An arginine projected from a strand at the binding site, offering a positive charge and hydrogen-bond donors on an otherwise largely hydrophobic surface. It belonged to the target, a FlgD/Vpr Ig-like domain-containing protein from Bacteroides sp. SM23_62, possibly represented here by a single domain. The binder was a 118-residue nanobody.

Target sequence: MVPNEFELGQNYPNPFNPTTHIQYAIARTADVSLSIFDLMGREIKTLVSDKKSQGSYTAIWDGTDNTGQKVASGIYFYRLKSDGITLTKRMVLLR

Starting nanobody: EVQLVESGGGLVQPGGSLRLSCAASGYTSSIYYTGWYRQAPGKGREFVAAILSSGLTLYADSVKGRFTISRDNSKNTVYLQMNSLRAEDTAVYYCAADLAGDPPSVYWGQGTQVTVSS

Here is the predicted structure of the unmutated complex.
């Protein structure tokens, strides 16, 4: 189970309240950024900002912003950036 | 070209009602999410209500019990029924839609003014 492609999985559960899991795959050692954005494109939370080796990973979001404050119900985007690759998916927080 | 056209804004007294409409056209894939956002003078744009393609509805705490979002698929139109309006509901109301697909594609309307004043 060694990934040969960068991948971003659909979060689970979805909709979620307030915790969801995001699986992602790193195809080769690179700097990795995984962040949460609202519909206006504002960054809400940084989940991952680190160098990662090849492998499969899971990040967890608890529905809070970078200051620890709960965010409202709604649609959010999560974006993986690594090695020149950008992958974006949507998720729904339903409190 | 995807277009979202809001209508139904206006001046209303506190306790009054308005119904906003968001008519969508020009899209080639289905709409996953249609939502209403609002921006009061000097404030950021904030979430109000949304309806998913599944029919699931979402509301901000500040509008629950007063606002109802609904959809008429025959007209490709989403409605926001706003009852028991308050001065703090005064804002420009924007419709936003996220088309189904990967990655997300988000479109915004031009906005419609709602003013709640005595």
């Amino acid at each position: 189970m060694v990934p040969n492609e960068f991948e971003l999985g659909q979060n689970y559960p979805n909709p979620f309240n307030p915790t969801t899991h995001i699986q992602y795959a790193i195809a080769r050692t690179a700097d990795v950024s995984l962040s949460i954005f609202d519909l206006m494109g504002r960054e809400i939370k940084t989940l991952v900002s680190d160098k990662k080796s090849q492998g499969s990973y899971t990040a967890i979001w608890d529905g809070t912003d970078n200051t620890g404050q709960k965010v409202a119900s709604g649609i959010y985007f999560y974006r993986l950036k690594s090695d020149g690759i950008t992958l974006t998916k949507r998720m729904v927080l339903l409190r | 070209e995807v277009q979202l056209v809001e209508s139904g804004g206006g001046l209303v007294q506190p306790g009054g009602s308005l119904r906003l409409s968001c008519a969508a056209s020009g899209y080639t894939s289905s709409i996953y999410y249609t939502g209403w956002y609002r921006q009061a003078p000097g404030k950021g744009r904030e979430f109000v209500a949304a309806i998913l393609s599944s029919g699931l509805t979402l509301y901000a705490d500040s509008v629950k019990g007063r606002f109802t979002i609904s959809r008429d698929n025959s007209k490709n139109t989403v409605y926001l029924q706003m009852n028991s309006l308050r001065a703090e509901d005064t804002a420009v109301y924007y419709c936003a839609a996220d088309l189904a697909g990967d990655p997300p594609s988000v479109y915004w309307g031009q906005g419609t003014q709602v003013t709640v004043s005595s």

Numbering is sequential along each chain and follows no antibody scheme. All structures and binding outcomes were computed by a predictive model, and none was measured.

The arginine, target Arg90, formed a salt bridge with Asp98 of the nanobody's CDR3 and hydrogen bonds with the backbone of Leu99 and Gly101. In CDR1, Tyr32 lay against target Ile75, Arg90 and Val92. CDR2 leucines covered target Val92 and Leu94, while framework residues met target Leu39, Met40 and Ser73. Each round mutated the best design so far, initially this nanobody, and was compared with it.

In round 1, Gly101→Ser + Pro104→Phe gave a large predicted loss. Position 101 gave up its backbone hydrogen bond to target Arg90. The phenylalanine kept the proline's contacts with target Phe77 and Thr88 and reached target Phe37, but left Arg90. Glycine and proline both shape loops, so CDR3 may have lost a useful conformation.

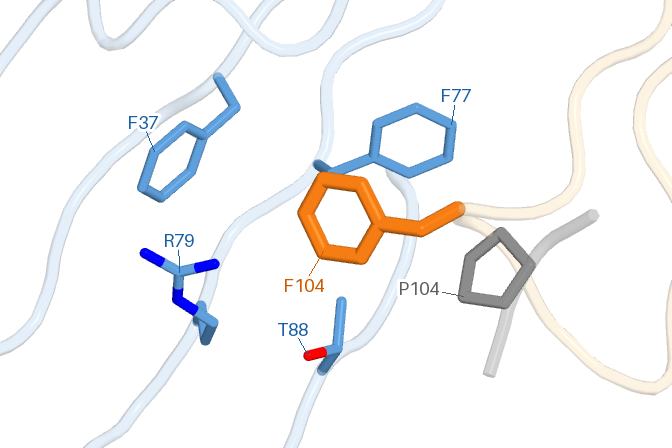
Pro104→Phe near target Phe37, Phe77 and Thr88, with the old binder overlaid on the new pose, the old side chain gray, the new one orange and target residues blue. In every panel, a dashed line is a polar contact in that particular model; the description keeps to bonds found in a majority of the models.

Round 2, Gly101→Glu + Asp102→Asn, was predicted to bind worse. Despite its complementary charge, Glu101 only grazed target Arg90, and the backbone hydrogen bond disappeared. Neutral Asn102 could not maintain the aspartate's salt bridge to target Lys89.

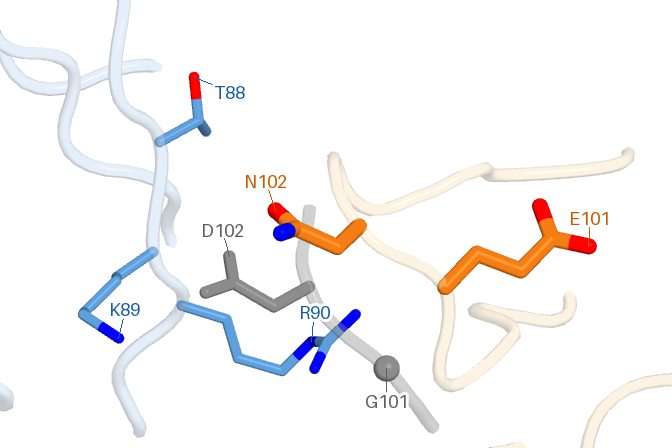
Gly101→Glu + Asp102→Asn beside target Thr88, Lys89 and Arg90.

With Leu56→Ile + Val106→Thr, round 3 scored far below the start. CDR2 position 56 had rested on target Leu94, and CDR3 position 106 on target Leu39 and Phe77; both contacts became marginal. Threonine resembles valine in shape, but its hydroxyl probably suited these nonpolar neighbours poorly.

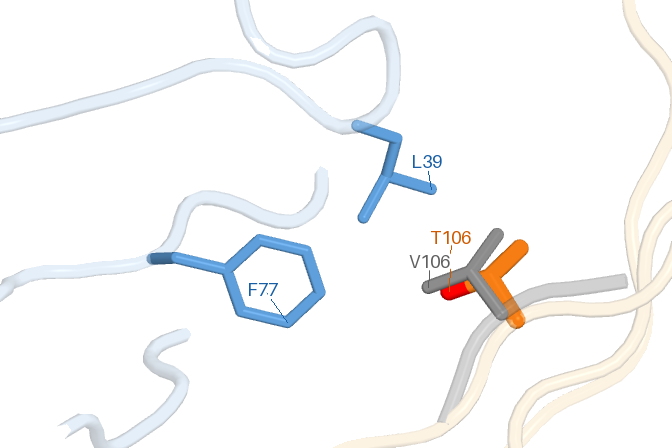
Val106→Thr with target Leu39 and Phe77.

Round 4 introduced Tyr32→Asp + Ser53→Gly and was expected to be a much weaker binder. Asp32 formed a salt bridge with target Arg90 but surrendered the ring's packing against that residue, Ile75 and Val92. CDR2 position 53 had no lasting contact in either form. The new charge pair apparently did not repay the lost packing.

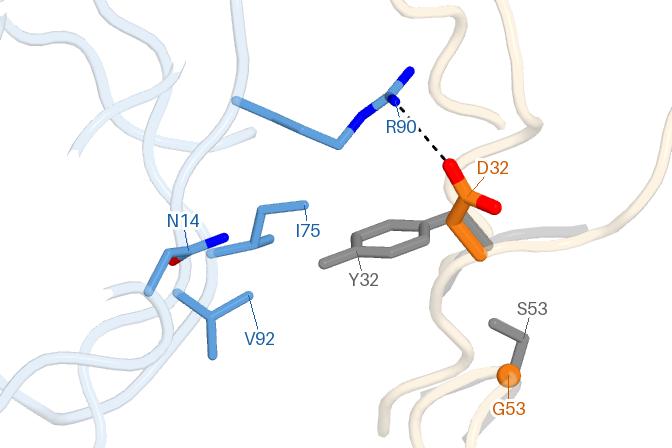
Tyr32→Asp + Ser53→Gly, shown with target Ile75, Arg90 and Val92.

Asp98→Tyr + Val106→Asp produced a large predicted loss in round 5. The model could not place the nanobody reliably, so the new contacts were unknown. The mutations removed the salt-bridge partner of target Arg90 and put a charge where valine had met target Leu39 and Phe77, either of which could have been costly.

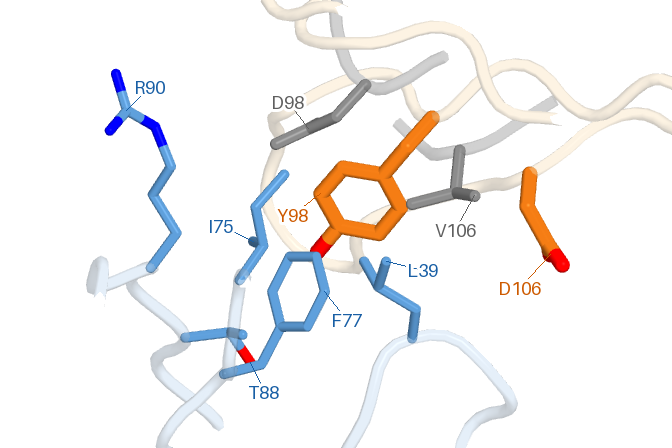
Asp98→Tyr + Val106→Asp and target Leu39, Phe77 and Arg90.

In round 6, Tyr32→Arg + Leu58→Val was predicted to bind far worse, again without a dependable structure. Arginine at position 32 might have been repelled by target Arg90, on which the tyrosine had lain. The effect of shortening CDR2 Leu58, previously against target Gly74 and Leu94, could not be separated.

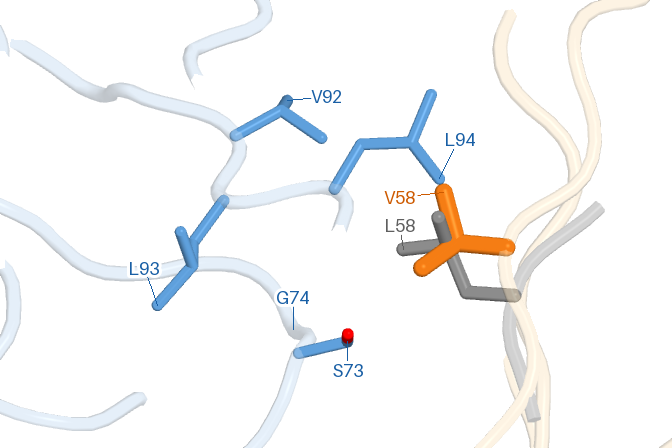
Leu58→Val near target Gly74, Val92 and Leu94.

Round 7, Asp98→Leu + Leu99→Val, scored well below the start. Leu98 packed against target Ile75 and Phe77 but could form no salt bridge. The backbone hydrogen bonds from positions 99 and 101 to target Arg90 vanished, as did the link from Asp102 to target Lys89. This suggested that the loop's polar contacts depended on one another.

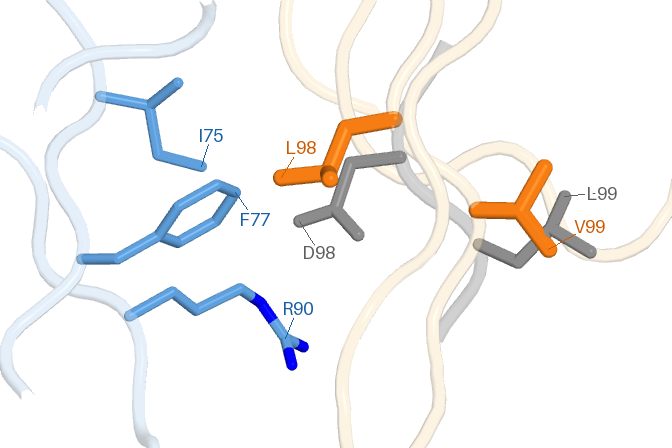
Asp98→Leu + Leu99→Val beside target Ile75, Phe77 and Arg90.

Thr34→Ile + Pro103→Glu, in round 8, brought a large predicted loss. CDR1 position 34 stayed out of steady contact. Whereas the CDR3 proline had only brushed target Thr88 and Arg90, Glu103 hydrogen-bonded to both, using its backbone for the latter. However, Tyr32 left target Ile75 and Val92, and Leu52 also left Val92, which may have outweighed the new bonds.

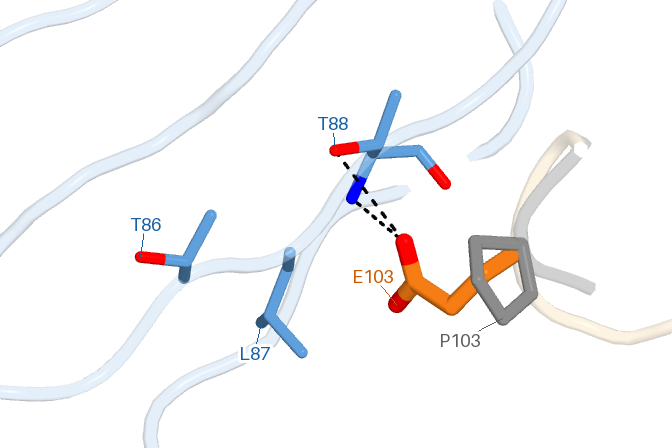
Pro103→Glu alongside target Thr86, Leu87 and Thr88.

The round 9 design, Tyr32→Leu + Pro103→Val, was expected to be a far weaker binder. Leu32 retained target Arg90 but not Ile75 or Val92, and Val103 made only a glancing contact with Arg90. Hydrophobicity alone seemed unable to replace the reach of the aromatic ring, although losing the proline may also have mattered.

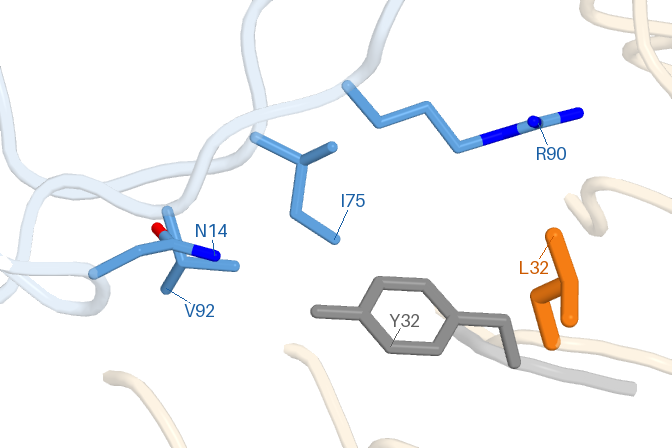
Tyr32→Leu with target Ile75, Arg90 and Val92.

Round 10 combined Tyr33→Gln + Ser105→Asn and was predicted to bind worse. Gln33 still touched target Ile75, and CDR3 position 105 remained at the fringe of target Arg90. Yet Tyr32 and Asp98 both lost contact with Ile75, so the ring at position 33 may have helped to seat its neighbours.

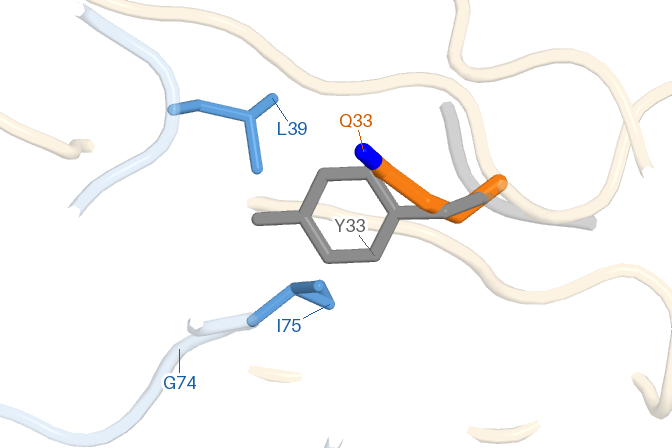
Tyr33→Gln near target Leu39, Gly74 and Ile75.

In round 11, Ala100→Trp + Pro103→Gln scored far below the start. The bulky CDR3 tryptophan, like the alanine, scarcely reached target Arg90. Gln103 hydrogen-bonded to target Thr88, including its backbone, but Tyr32 slipped off target Ile75 and Val92. As in round 8, added polar contacts came with poorer packing elsewhere.

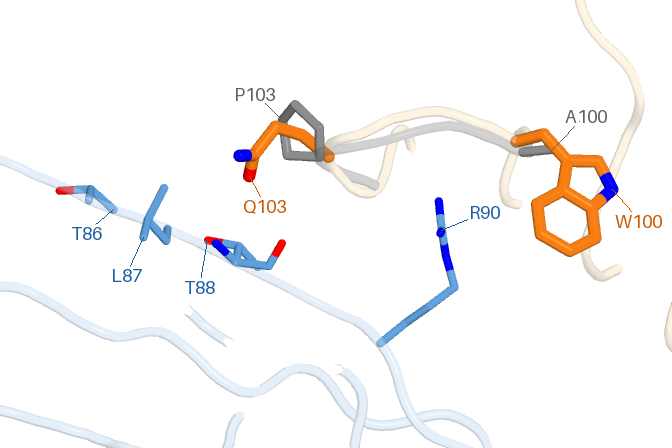
Ala100→Trp + Pro103→Gln beside target Thr88 and Arg90.

Tyr32→Arg + Leu99→Gln gave a large predicted loss in round 12, with no trustworthy placement. Leu99 had bound target Arg90 through its backbone, which glutamine could in principle also do. Suspicion therefore fell on Arg32, shared with round 6, although it was not tested alone.

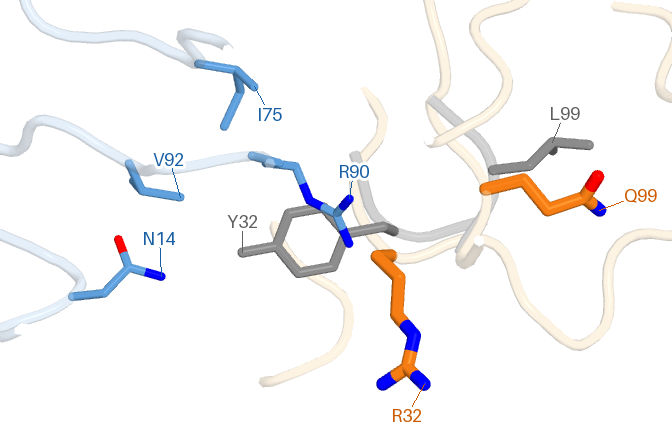
Tyr32→Arg + Leu99→Gln with target Ile75, Arg90 and Val92.

Round 13, Ala96→Val + Pro103→Leu, was predicted to bind much worse. At the base of CDR3, valine firmed up a faint contact with target Leu39, and Leu103 gained a backbone hydrogen bond to target Arg90. Nevertheless, Tyr32 lost target Ile75 and Val92, and Leu52 lost Val92. Charged, polar and nonpolar replacements of Pro103 had all accompanied losses, suggesting that its rigidity mattered more than its contacts.

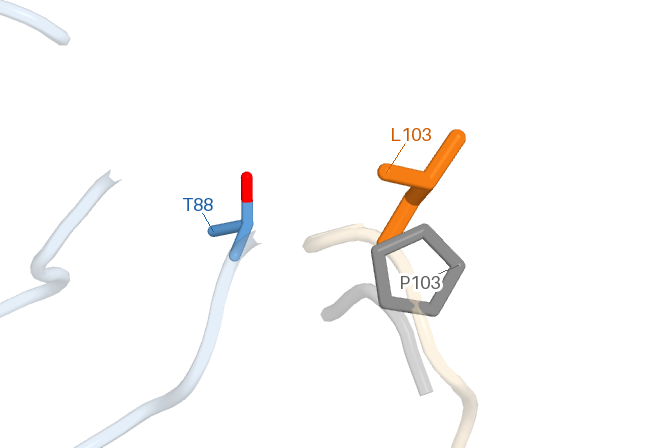
Pro103→Leu next to target Thr88.

With Asp98→Tyr + Gly101→Asp, the round 14 design was expected to be a much weaker binder. Its position on the target was too uncertain to interpret. Both original residues had bonded to target Arg90, and an acid further along the loop apparently could not stand in for them.

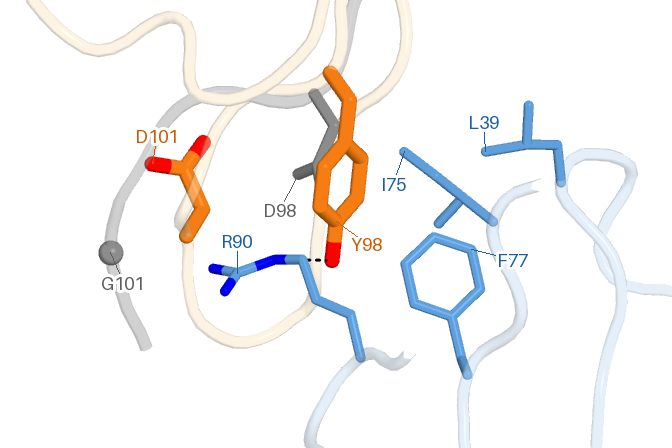
Asp98→Tyr + Gly101→Asp near target Ile75, Phe77 and Arg90.

In round 15, Leu52→Ile + Leu56→Val gave a predicted gain and became the best design so far. The CDR2 residues kept their partners, Ile52 on target Val92 and Val56 on target Leu94. Tyr33 additionally packed against target Gly74 and hydrogen-bonded to the backbone of target Ile75. The new shapes may have let the nanobody settle more closely, though neither mutation could be credited individually. Branching alone was an unlikely explanation, since the similarly branched Ile56 had accompanied a loss in round 3.

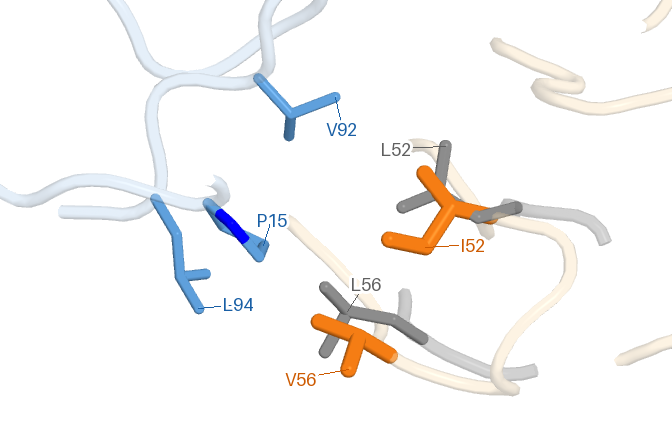
Leu52→Ile + Leu56→Val with target Pro15, Val92 and Leu94.

Round 16 added Tyr32→Arg + Leu58→Asn and scored far below the round 15 design. Leu58 had by then lain against target Ser73, Val92 and Leu94, but no credible structure emerged to show what asparagine did there. The same had happened with every Arg32 design, consistent with a poor fit beside target Arg90.

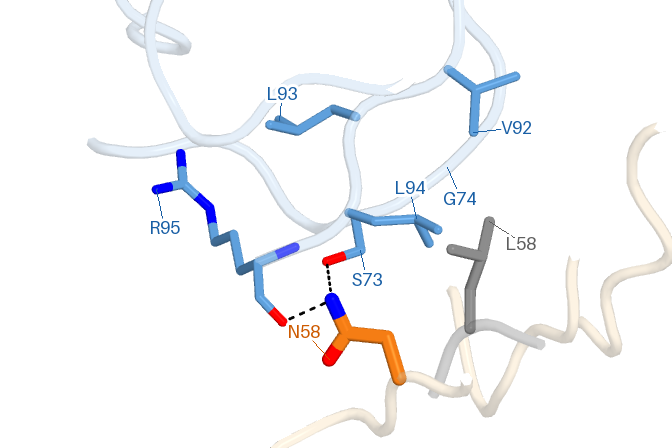
Leu58→Asn near target Ser73, Val92 and Leu94.

Asp98→Glu + Pro104→Leu, in round 17, was predicted to bind far worse and yielded no reliable arrangement. Glutamate preserved the charge that had paired with target Arg90 but lengthened the side chain. Leucine replaced a proline fitted against target Phe77, Thr88, Lys89 and Arg90. Precise geometry probably mattered at one or both positions.

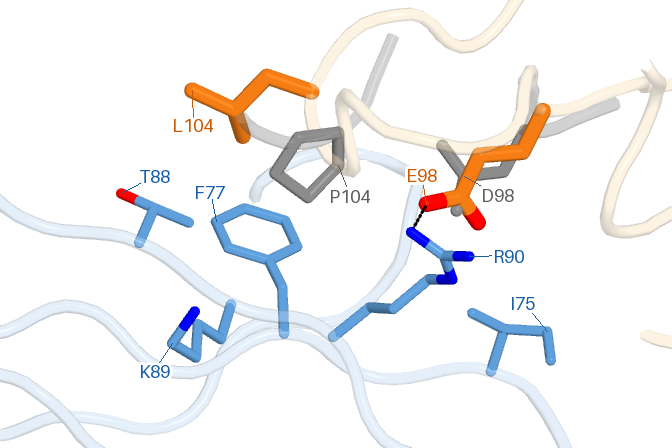
Asp98→Glu + Pro104→Leu beside target Phe77, Thr88 and Arg90.

Round 18 introduced Leu58→Gly + Ser105→Lys, which scored above the round 15 design and was kept. Gly58 gave up the leucine's packing, retaining only a trace of contact with target Leu94. Lys105 lost the serine's slight contact with target Arg90, and Asp102 no longer paired with target Lys89. Meanwhile, Tyr33 reached target Val92 and Ile52 reached target Pro15. Removing bulk may have allowed this closer approach, but the contacts did not fully explain the predicted gain.

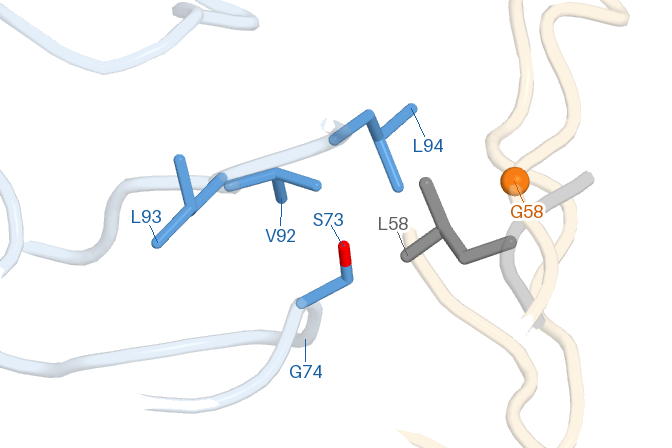
Leu58→Gly with target Ser73, Val92 and Leu94.

The best design overall carried Leu52→Ile + Leu56→Val + Leu58→Gly + Ser105→Lys. It was expected to be a stronger binder than the start, and its interface was modelled with confidence.

Final nanobody: EVQLVESGGGLVQPGGSLRLSCAASGYTSSIYYTGWYRQAPGKGREFVAAIISSGVTGYADSVKGRFTISRDNSKNTVYLQMNSLRAEDTAVYYCAADLAGDPPKVYWGQGTQVTVSS

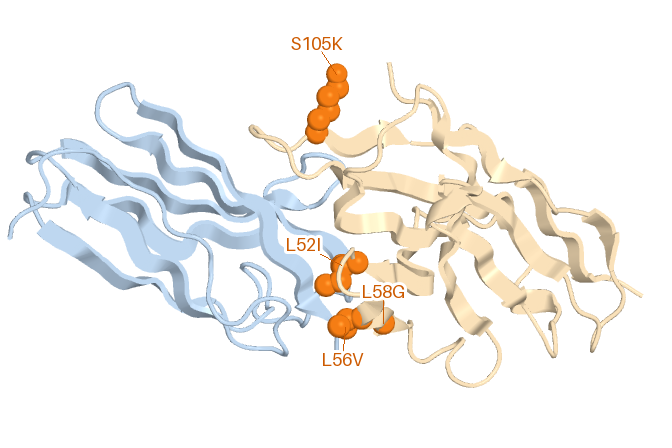
The final complex, with the target pale blue, the nanobody pale orange and the side chains that differ from the start as orange spheres.

Because mutations came in pairs, the preferences at individual positions remained inferences. Above all, the predictions favored a CDR3 fitted around target Arg90, with a short acid at position 98, backbone hydrogen bonds from Leu99 and Gly101, and prolines at 103 and 104. The salt bridge to target Lys89 appeared dispensable. In CDR1 they favored tyrosines: Tyr32 ended against target Arg90 and Val92 with a hydrogen bond to target Asn14, while Tyr33 covered target Gly74, Ile75 and Val92 and bonded to the Ile75 backbone.

The surrounding surface called for nonpolar side chains, with Ile52 on target Pro15 and Val92, Val56 on target Leu94, and Val106 on target Leu39 and Phe77. Framework aromatics Tyr37, Phe47 and Trp108 completed the cover of target Leu39, Met40, Ser73 and Gly74, and position 58 needed no side chain. The predictions argued against arginine or smaller residues at position 32, polar residues at 106, replacing Asp98 or the CDR3 glycine and prolines, and gaining new polar bonds at the expense of packing on target Ile75 and Val92.